# Recognition of the HycI surface by a helical minibinder

The surface that this binder covered on the hydrogenase maturation peptidase HycI, from unclassified Candidatus Latescibacteria, combined exposed hydrophobic side chains on a helix with neighbouring acidic and polar groups. An 83-residue minibinder lay across it with two helices. All structures and binding changes described here were predicted by computation, not observed in experiments.

Target sequence: MKFIRQVGLKMLEEVSGLLKKRLKGKRFGLIGVGNSFRMDDGAGPRLIELLAGKVSFPLVDASEVPENYSSWIIKKALDVVIFVDAVGFDGEPGEVRFIPIDDLMVSASSTHRLSLHFMIKYMKQQWSGEAILIGIQPARTDLENELSPAVGESVKRLAKIFIEIDSRVQ

Starting binder: SLEEEAREIYEEMWRVMYPRFKKFEKLVELLDESEKNGTPVDKEEIDKLLEEAEELYEKYKKLYEKWKKVKEKIKKEKEKEEN

The predicted pose of the binder on its target:
Amino acid sequence: MKFIRQVGLKMLEEVSGLLKKRLKGKRFGLIGVGNSFRMDDGAGPRLIELLAGKVSFPLVDASEVPENYSSWIIKKALDVVIFVDAVGFDGEPGEVRFIPIDDLMVSASSTHRLSLHFMIKYMKQQWSGEAILIGIQPARTDLENELSPAVGESVKRLAKIFIEIDSRVQ
Amino acid sequence: SLEEEAREIYEEMWRVMYPRFKKFEKLVELLDESEKNGTPVDKEEIDKLLEEAEELYEKYKKLYEKWKKVKEKIKKEKEKEEN
């Protein structure tokens, strides 16, 4: 257990460092994607909930309809949009990674991932910014409101990372 | 029973979400075909499919609210039986 947590901490530190580098001097916003009614599939929306009122950059809880927010991204003049979603990449539960957008087609276990893939491809035809996907490896996605312990911990740590980024990038 | 009602609503939620998934499969195909063929995207067809997907999602949300109410009733009945 200690070694798994230590590896997870190093991975989140790498995510934090890469985010700070890629967001420096940029207009960015954060969009949580997922189904809050299906345990770990609610990780994105939960992150938005934890950040509400605590950061100065734009936040959206898109639920399962990220495709409805293309004009919001363009209207906000964002250089970078960051999506957070529960994505199975054969990692340990709660593991966090940057996910290549093209890999969303492979993980078609949820309808919102396919809609996110469409939205990003379609939006890029008229928007020149960068889309970043942060995936959190789910443990469970039953119909229930609670996150698993591992995913819940990762969401809390990501929230702290974004609060820190907000304080430095201002 | 309330459990049977919840199960029936959950099955209906799936019957709505599957067609929505198929619409997004088609939407991705349209983008891929446009790119491969070097032809403009058919914006009217995309907008129509997106509207249809939105209608299905609205139906899903209504079914979820019904399911949630039934699940709350089940929870309250179990709490009364335990007391």
């Amino acid at each position: 257990m200690k070694f798994i947590r230590q590896v997870g901490l190093k991975m989140l530190e790498e995510v934090s460092g890469l985010l700070k580098k890629r967001l420096k001097g940029k207009r960015f916003g954060l969009i949580g994607v997922g189904n809050s009614f299906r345990m770990d599939d609610g990780a994105g929306p939960r992150l938005i909930e934890l950040l509400a009122g605590k950061v100065s950059f734009p936040l959206v809880d898109a639920s399962e309809v990220p495709e409805n927010y293309s004009s919001w991204i363009i209207k906000k003049a964002l250089d970078v949009v960051i999506f957070v979603d529960a994505v199975g990449f054969d990692g340990e539960p709660g593991e966090v990674r940057f996910i290549p957008i093209d890999d969303l087609m492979v993980s078609a276990s949820s309808t919102h991932r396919l809609s996110l893939h469409f939205m990003i491809k379609y939006m890029k035809q008229q928007w020149s910014g960068e889309a970043i996907l942060i995936g959190i490896q789910p443990a469970r996605t039953d119909l229930e409101n609670e996150l698993s312990p591992a995913v819940g911990e990762s969401v809390k740590r990501l929230a702290k990372i974004f609060i820190e980024i907000d304080s430095r990038v201002q | 029973s309330l459990e049977e009602e919840a199960r029936e609503i959950y099955e209906e939620m799936w019957r709505v979400m599957y067609p929505r998934f198929k619409k997004f499969e088609k939407l991705v195909e349209l983008l891929d075909e446009s790119e491969k063929n070097g032809t403009p995207v058919d914006k009217e067809e995309i907008d129509k499919l997106l509207e249809e997907a939105e209608e299905l999602y609205e139906k899903y949300k209504k079914l979820y609210e019904k399911w949630k109410k039934v699940k709350e009733k089940i929870k309250k009945e179990k709490e009364k039986e335990e007391n």

The binder's first helix ran past target T111, L114, F118 and K121, while its second met target Y122, N68, V65 and F37. Each mutant of the binder was compared with the working design, the best found up to that point.

## 1. K22→R

Owing to K22→R, the predicted complex became neither stronger nor weaker. Neither side chain made lasting contact with the target from this first-helix position, and both carried a positive charge. Lysine was retained.

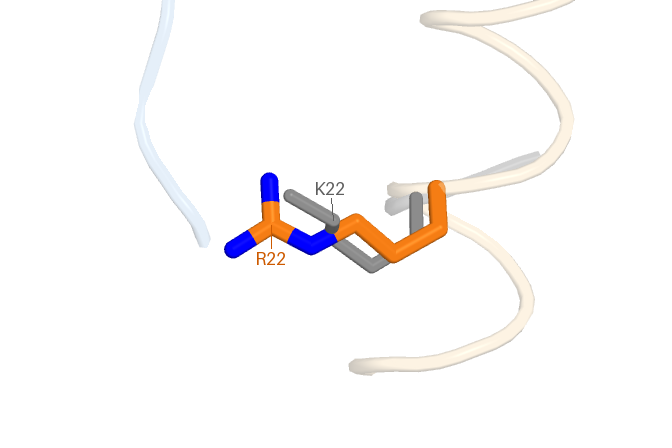
K22→R, with no target residue near enough to draw; close-ups show old side chains in gray, new ones in orange and target residues in blue. Only one of the repeated predictions is pictured each time, with dashes for its possible hydrogen bonds; a bond that most other predictions lack is treated as absent in the text.

## 2. F21→H/Y64→Q

The F21→H/Y64→Q mutant was predicted to gain affinity. Like the phenylalanine before it, H21 rested against target T111 and L114, but it also hydrogen-bonded to T111. A polar ring plausibly suited that hydroxyl-bearing neighbour. On the second helix, Q64 preserved the contact with target F37, and binder K68 joined it. The mutations could not be credited separately, and both entered the working design.

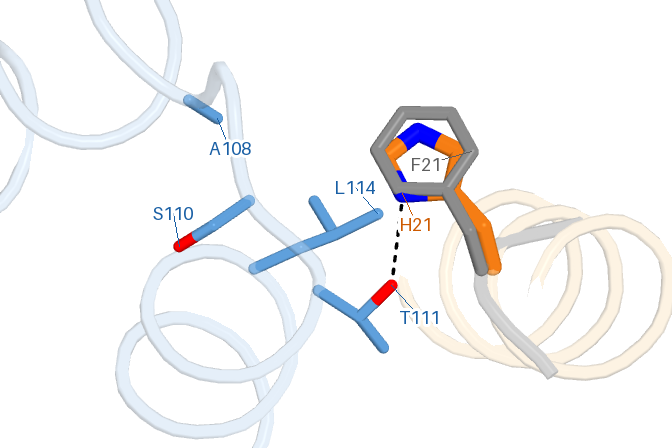
F21→H beside target A108, S110, T111 and L114.

## 3. F24→E/E25→K/V28→I/E54→L

With F24→E/E25→K/V28→I/E54→L, modelled binding came out far weaker, and the binder could not be placed reliably. F24 had nestled among target E67, L114, S115 and F118, so glutamate there would have traded hydrophobic surface for a charge near another acid. Leucine could not replace the hydrogen bond from binder E54 to target N68. The other mutations altered contacts with target L114, H117 and F118, leaving the cause uncertain. None was kept.

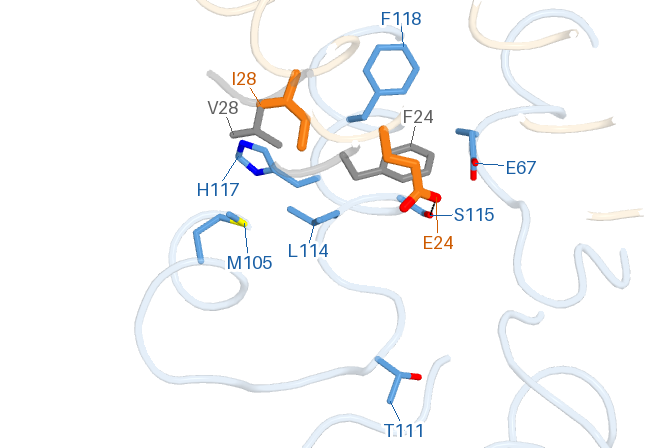
F24→E and V28→I among target E67, M105, T111, L114, S115, H117 and F118.

## 4. R20→Q/V28→L

Mutant R20→Q/V28→L behaved in the model as a severely compromised binder, with no dependable bound arrangement. R20 had formed a salt bridge with target E67 and leaned on T111, while V28 had touched target H117 and F118. Leucine preserved hydrophobic character, whereas glutamine removed the charge, making the salt bridge the likelier loss. The pair was discarded.

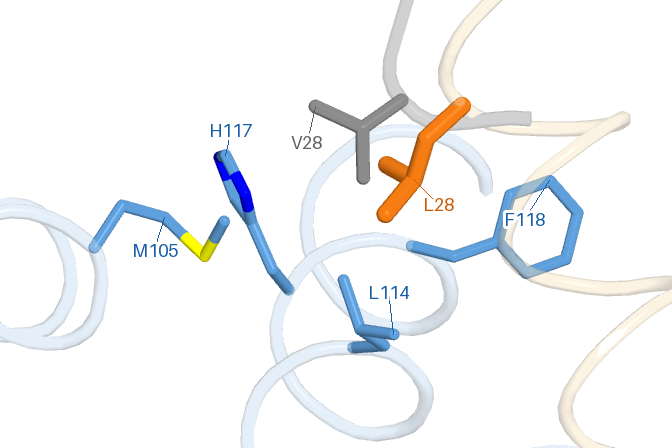
V28→L beside target M105, L114, H117 and F118.

## 5. R20→L/F24→Y

Owing to R20→L/F24→Y, the predicted complex weakened greatly and its geometry became uncertain. Leucine could not pair with target E67, and tyrosine added a hydroxyl to the ring lying against target L114 and F118. Either might have been costly, since an enclosed hydroxyl needs both room and a partner. The working design was unchanged.

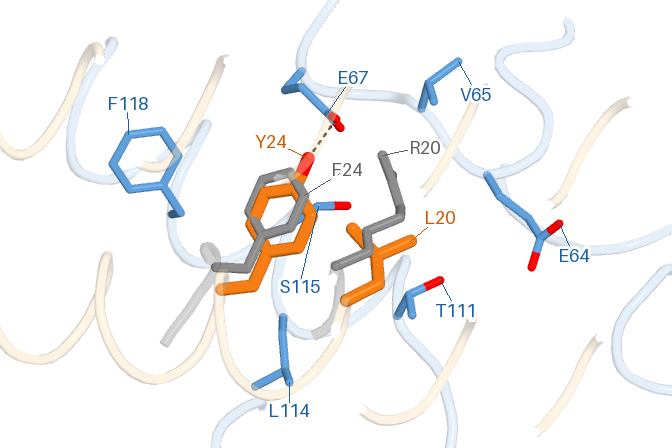
F24→Y and R20→L near target E64, V65, E67, T111, L114, S115 and F118.

## 6. E11→R

The E11→R mutant was expected to keep about the same affinity. This first-helix position engaged no target residue steadily before or after, which probably explained why a charge reversal mattered so little. It was not adopted.

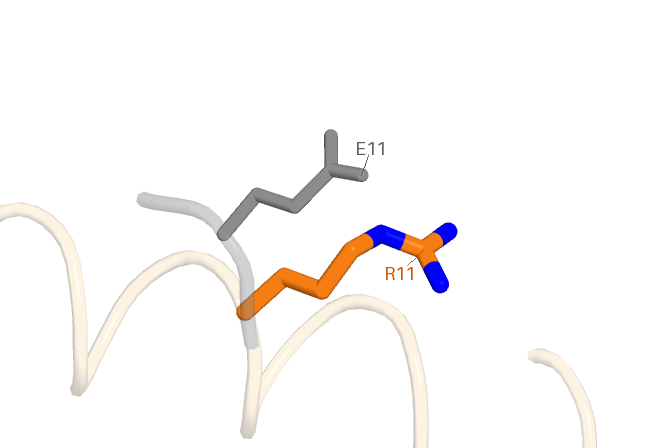
E11→R, with no target residue close enough to be drawn.

## 7. L27→I/L31→W

With L27→I/L31→W, computed binding came out much weaker, and no trustworthy docking emerged. Both leucines had covered target F118, and L31 had also reached target K121 and Y122. Isoleucine branches closer to the backbone and tryptophan is far larger, so the pair may have spoiled the fit while remaining hydrophobic. Both leucines stayed.

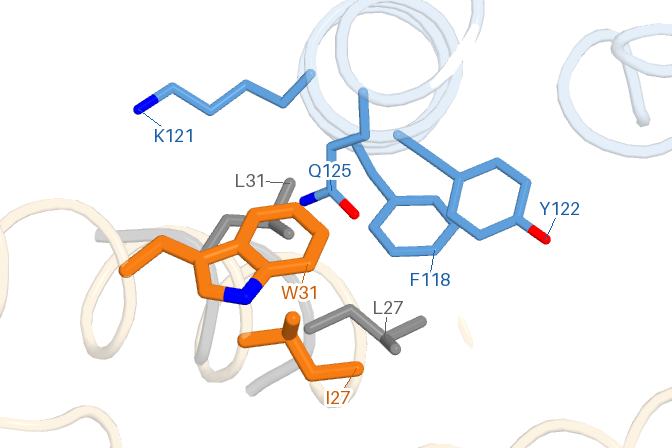
L31→W and L27→I near target F118, K121, Y122 and Q125.

## 8. Y10→E/L31→F/V41→W/K68→Y

Mutant Y10→E/L31→F/V41→W/K68→Y behaved as a poorer binder in the prediction. From the binder's loop, W41 reached target F118, Y122 and Q125, which valine had at most grazed. However, F31 retained only target K121, binder F24 and V28 lost target F118, and binder I46 lost target Y122. The added bulk appeared to displace existing packing. E10 and Y68 still met target L143 and F37, respectively. The set was rejected.

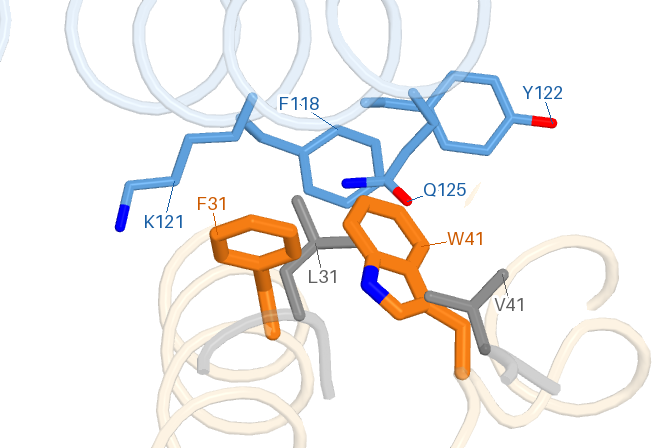
L31→F and V41→W beside target F118, K121, Y122 and Q125.

## 9. M17→D

Owing to M17→D, the modelled complex strengthened. Methionine had only brushed target T111 from the first helix, whereas aspartate hydrogen-bonded to it. Binder R20 also regained a hydrogen bond, present in the starting design, to the backbone of target E64. A short acceptor seemed to suit the threonine hydroxyl better than a long, loosely placed hydrophobic chain. D17 joined the working design.

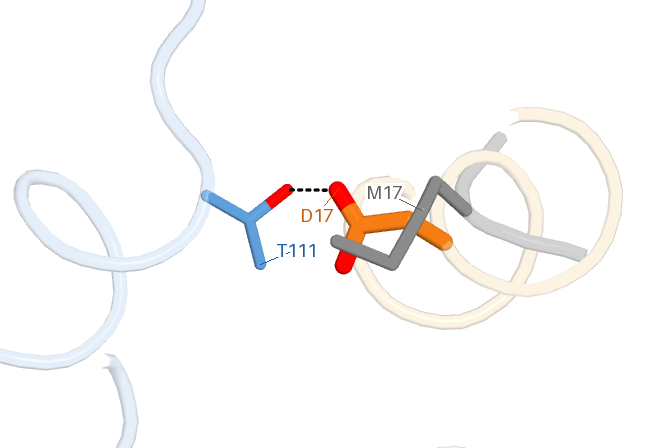
M17→D beside target T111.

## 10. Y10→I/F24→Q/V41→Y/Y57→H

The Y10→I/F24→Q/V41→Y/Y57→H mutant was predicted to lose much of its affinity. Q24 hydrogen-bonded to target E67 and S115 but gave up the packing against L114 and F118. Binder R20 switched from target E67 to E64, while binder D17 lost target T111 and approached the like-charged E64.

I10 lacked tyrosine's hydrogen bond to target R38, and H57 kept target V65 but not E64, although Y41 gained firmer contact with target Y122 and Q125. The new polar bonds apparently could not replace the aromatic anchor. Nothing was carried forward.

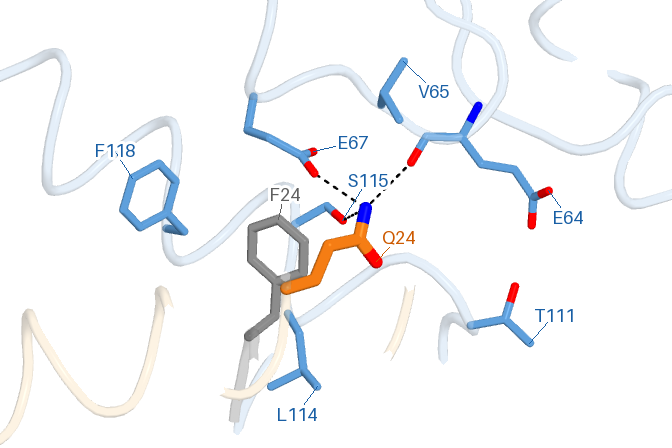
F24→Q among target E64, V65, E67, T111, L114, S115 and F118.

## 11. E25→Q/E35→K/L50→D/Q64→R

With E25→Q/E35→K/L50→D/Q64→R, predicted binding came out far weaker, without a credible bound structure. E35 had paired with target K121, which lysine would repel, and L50 had covered target F118, an unfavourable neighbour for aspartate. E25 had only skimmed target L114, and Q64 had rested on target F37. The misplaced charges at 35 and 50 offered a plausible but unproven explanation. The mutant was dropped.

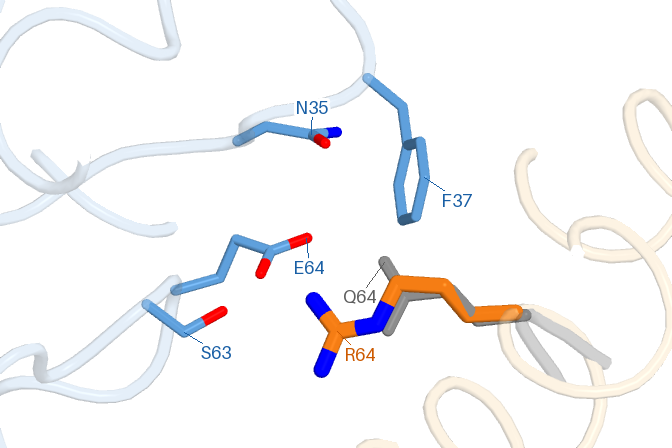
Q64→R, overlaid on the earlier design's pose, near target N35, F37, S63 and E64.

## 12. V41→I

Mutant V41→I behaved in the model much like the working design. Isoleucine settled against target Y122, which valine had scarcely reached, but this small addition at the edge of the interface brought no clear benefit. Valine remained.

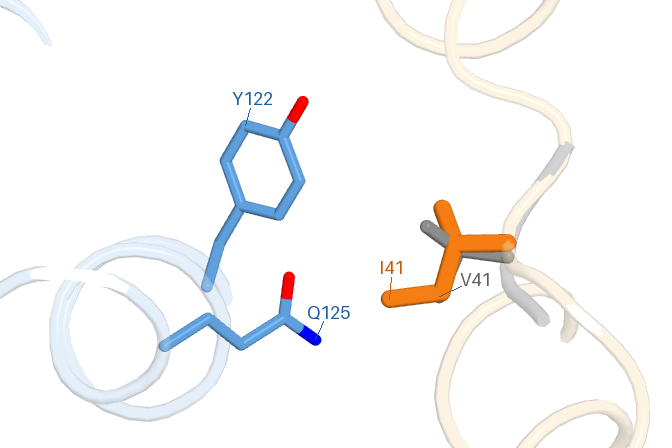
V41→I near target Y122 and Q125.

## 13. E25→H/Y57→H/Q64→I/W67→A

Owing to E25→H/Y57→H/Q64→I/W67→A, predicted binding changed little. H25 remained marginal at target L114, H57 kept target E64 and V65, and I64 kept target F37. A67 surrendered most of tryptophan's contact with target F37 and L143, but binder K71 gained a hydrogen bond to the target L143 backbone and a salt bridge with target E144. These gains may have offset the loss. The mutations were not retained.

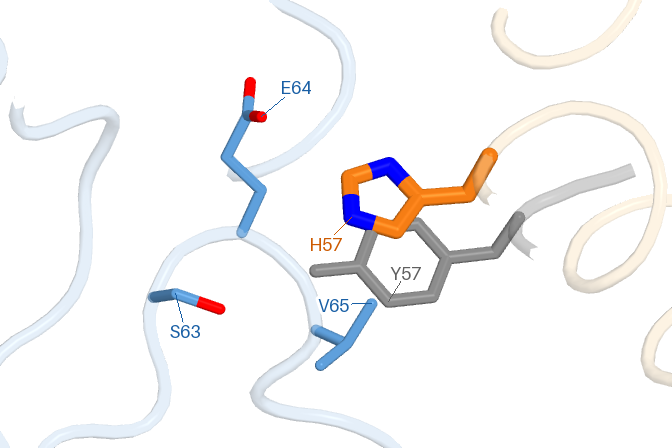
Y57→H beside target S63, E64 and V65.

## 14. D17→K/F24→Y/V28→Q/L31→A

The D17→K/F24→Y/V28→Q/L31→A mutant was expected to lose affinity sharply, and its position on the target was unresolved. Lysine removed the carboxylate bonded to target T111. The other mutations all affected residues covering target F118, making two more polar and one much smaller. That hydrophobic cover was probably disrupted, though no single mutation could be blamed. All were discarded.

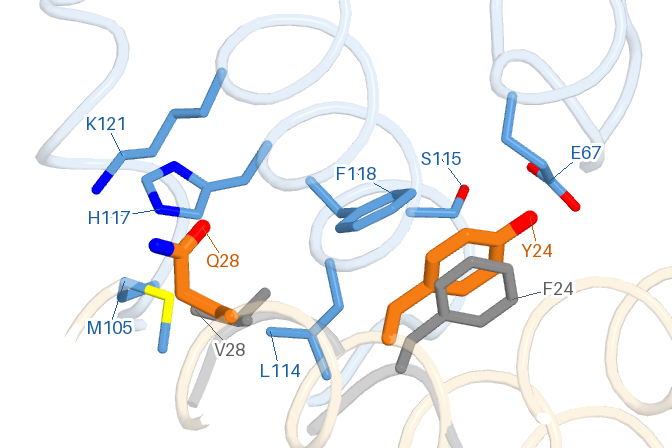
F24→Y and V28→Q, overlaid on the earlier design's pose, near target E67, M105, L114, S115, H117, F118 and K121.

## 15. L31→F/I46→N

With L31→F/I46→N, computed binding came out much weaker. F31 kept leucine's target partners F118, K121 and Y122 and added Q125, while binder F24 gained target T111. However, N46 lost target Y122 and hardly reached F118, both of which isoleucine had covered, and binder R20 lost its salt bridge with target E67. These losses seemed to outweigh the added contact, and the pair was set aside.

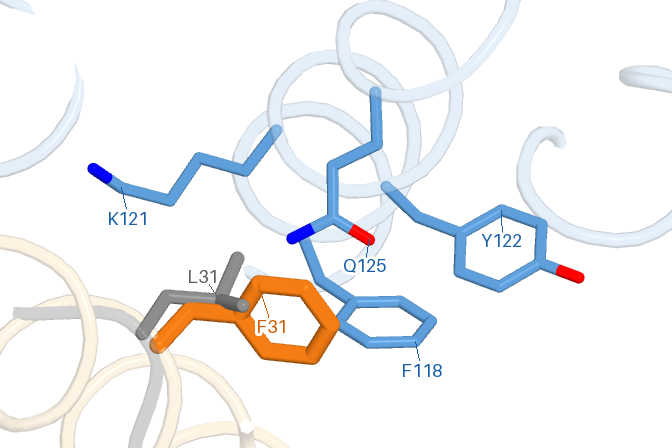
L31→F beside target F118, K121, Y122 and Q125.

## 16. V28→L/K43→H/E54→Q/E65→A

Mutant V28→L/K43→H/E54→Q/E65→A behaved as an improved binder in the prediction. L28 kept valine's contacts with target M105, H117 and F118 and extended to L114. H43 packed against and hydrogen-bonded to target Y122, which lysine had barely met. Q54 restored a hydrogen bond to target N68 that glutamate no longer made, and removed a negative charge that had started out near target E67. Position 65 stayed out of contact, and binder E35 lost its salt bridge with target K121.

All four mutations entered the working design, with no individual credit assignable. The presence of L28 here suggested that R20→Q had been the main liability in mutant 4.

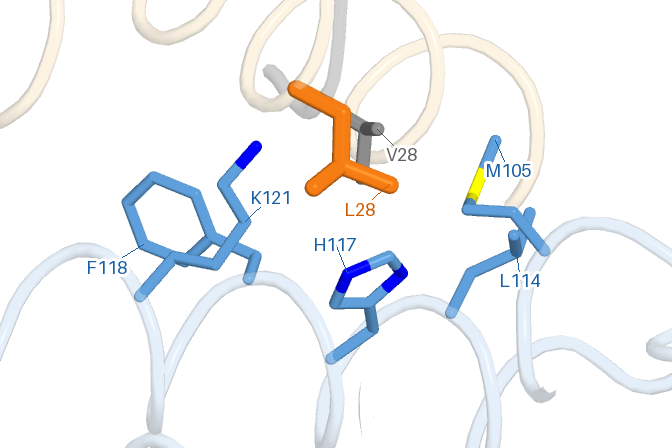
V28→L among target M105, L114, H117, F118 and K121.

## 17. K36→E/K80→A

Owing to K36→E/K80→A, the modelled complex became neither appreciably stronger nor weaker. These positions, one on each helix, had no persistent target contact before or after mutation. Both lysines were kept.

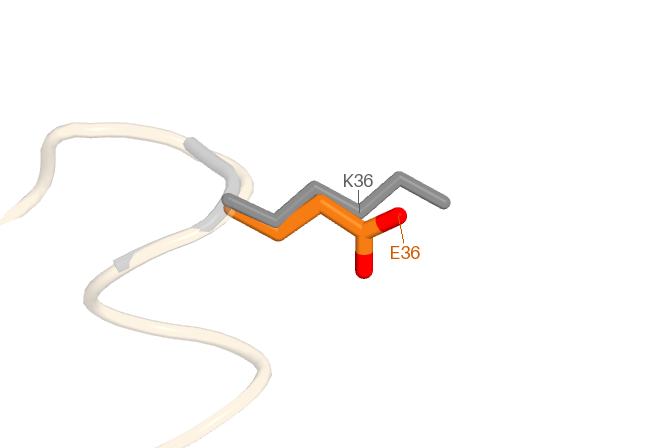
K36→E, with no target residue within drawing range.

## The final design and what the surface favored

Mutant 16 was the best design overall, carrying M17→D/F21→H/V28→L/K43→H/E54→Q/Y64→Q/E65→A relative to the start. Its interface was modelled with confidence, and it was predicted to bind far better than the starting design.

Final binder: SLEEEAREIYEEMWRVDYPRHKKFEKLLELLDESEKNGTPVDHEEIDKLLEEAQELYEKYKKLQAKWKKVKEKIKKEKEKEEN

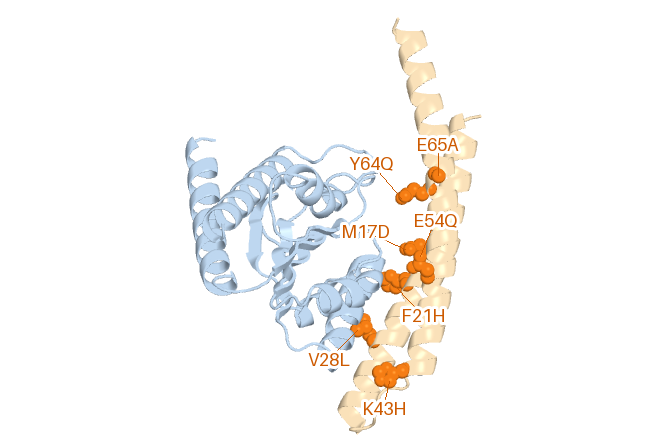
The whole final complex, with the target in pale blue, the binder in pale orange and side chains that differ from the start as orange spheres.

The predictions favored a close-fitting hydrophobic cover over target L114, F118 and Y122, supplied by binder F24, L27, L28, L31, I46 and L50. Around it they favored matched polar partners: binder D17 and H21 for target T111, H43 for Y122 and Q54 for N68. Positive binder R20 paired with target E67, and negative D32 with target K121. The second-helix contacts at 57, 64 and 67 appeared more tolerant, and mutations made only outside the interface changed little.

Every mutant that replaced binder R20, F24 or L31 fared worse, although always alongside other mutations. The predictions therefore favored keeping arginine at 20, phenylalanine at 24 and leucine at 31, and avoiding both polar substitutions and extra aromatic bulk in the cover over target F118.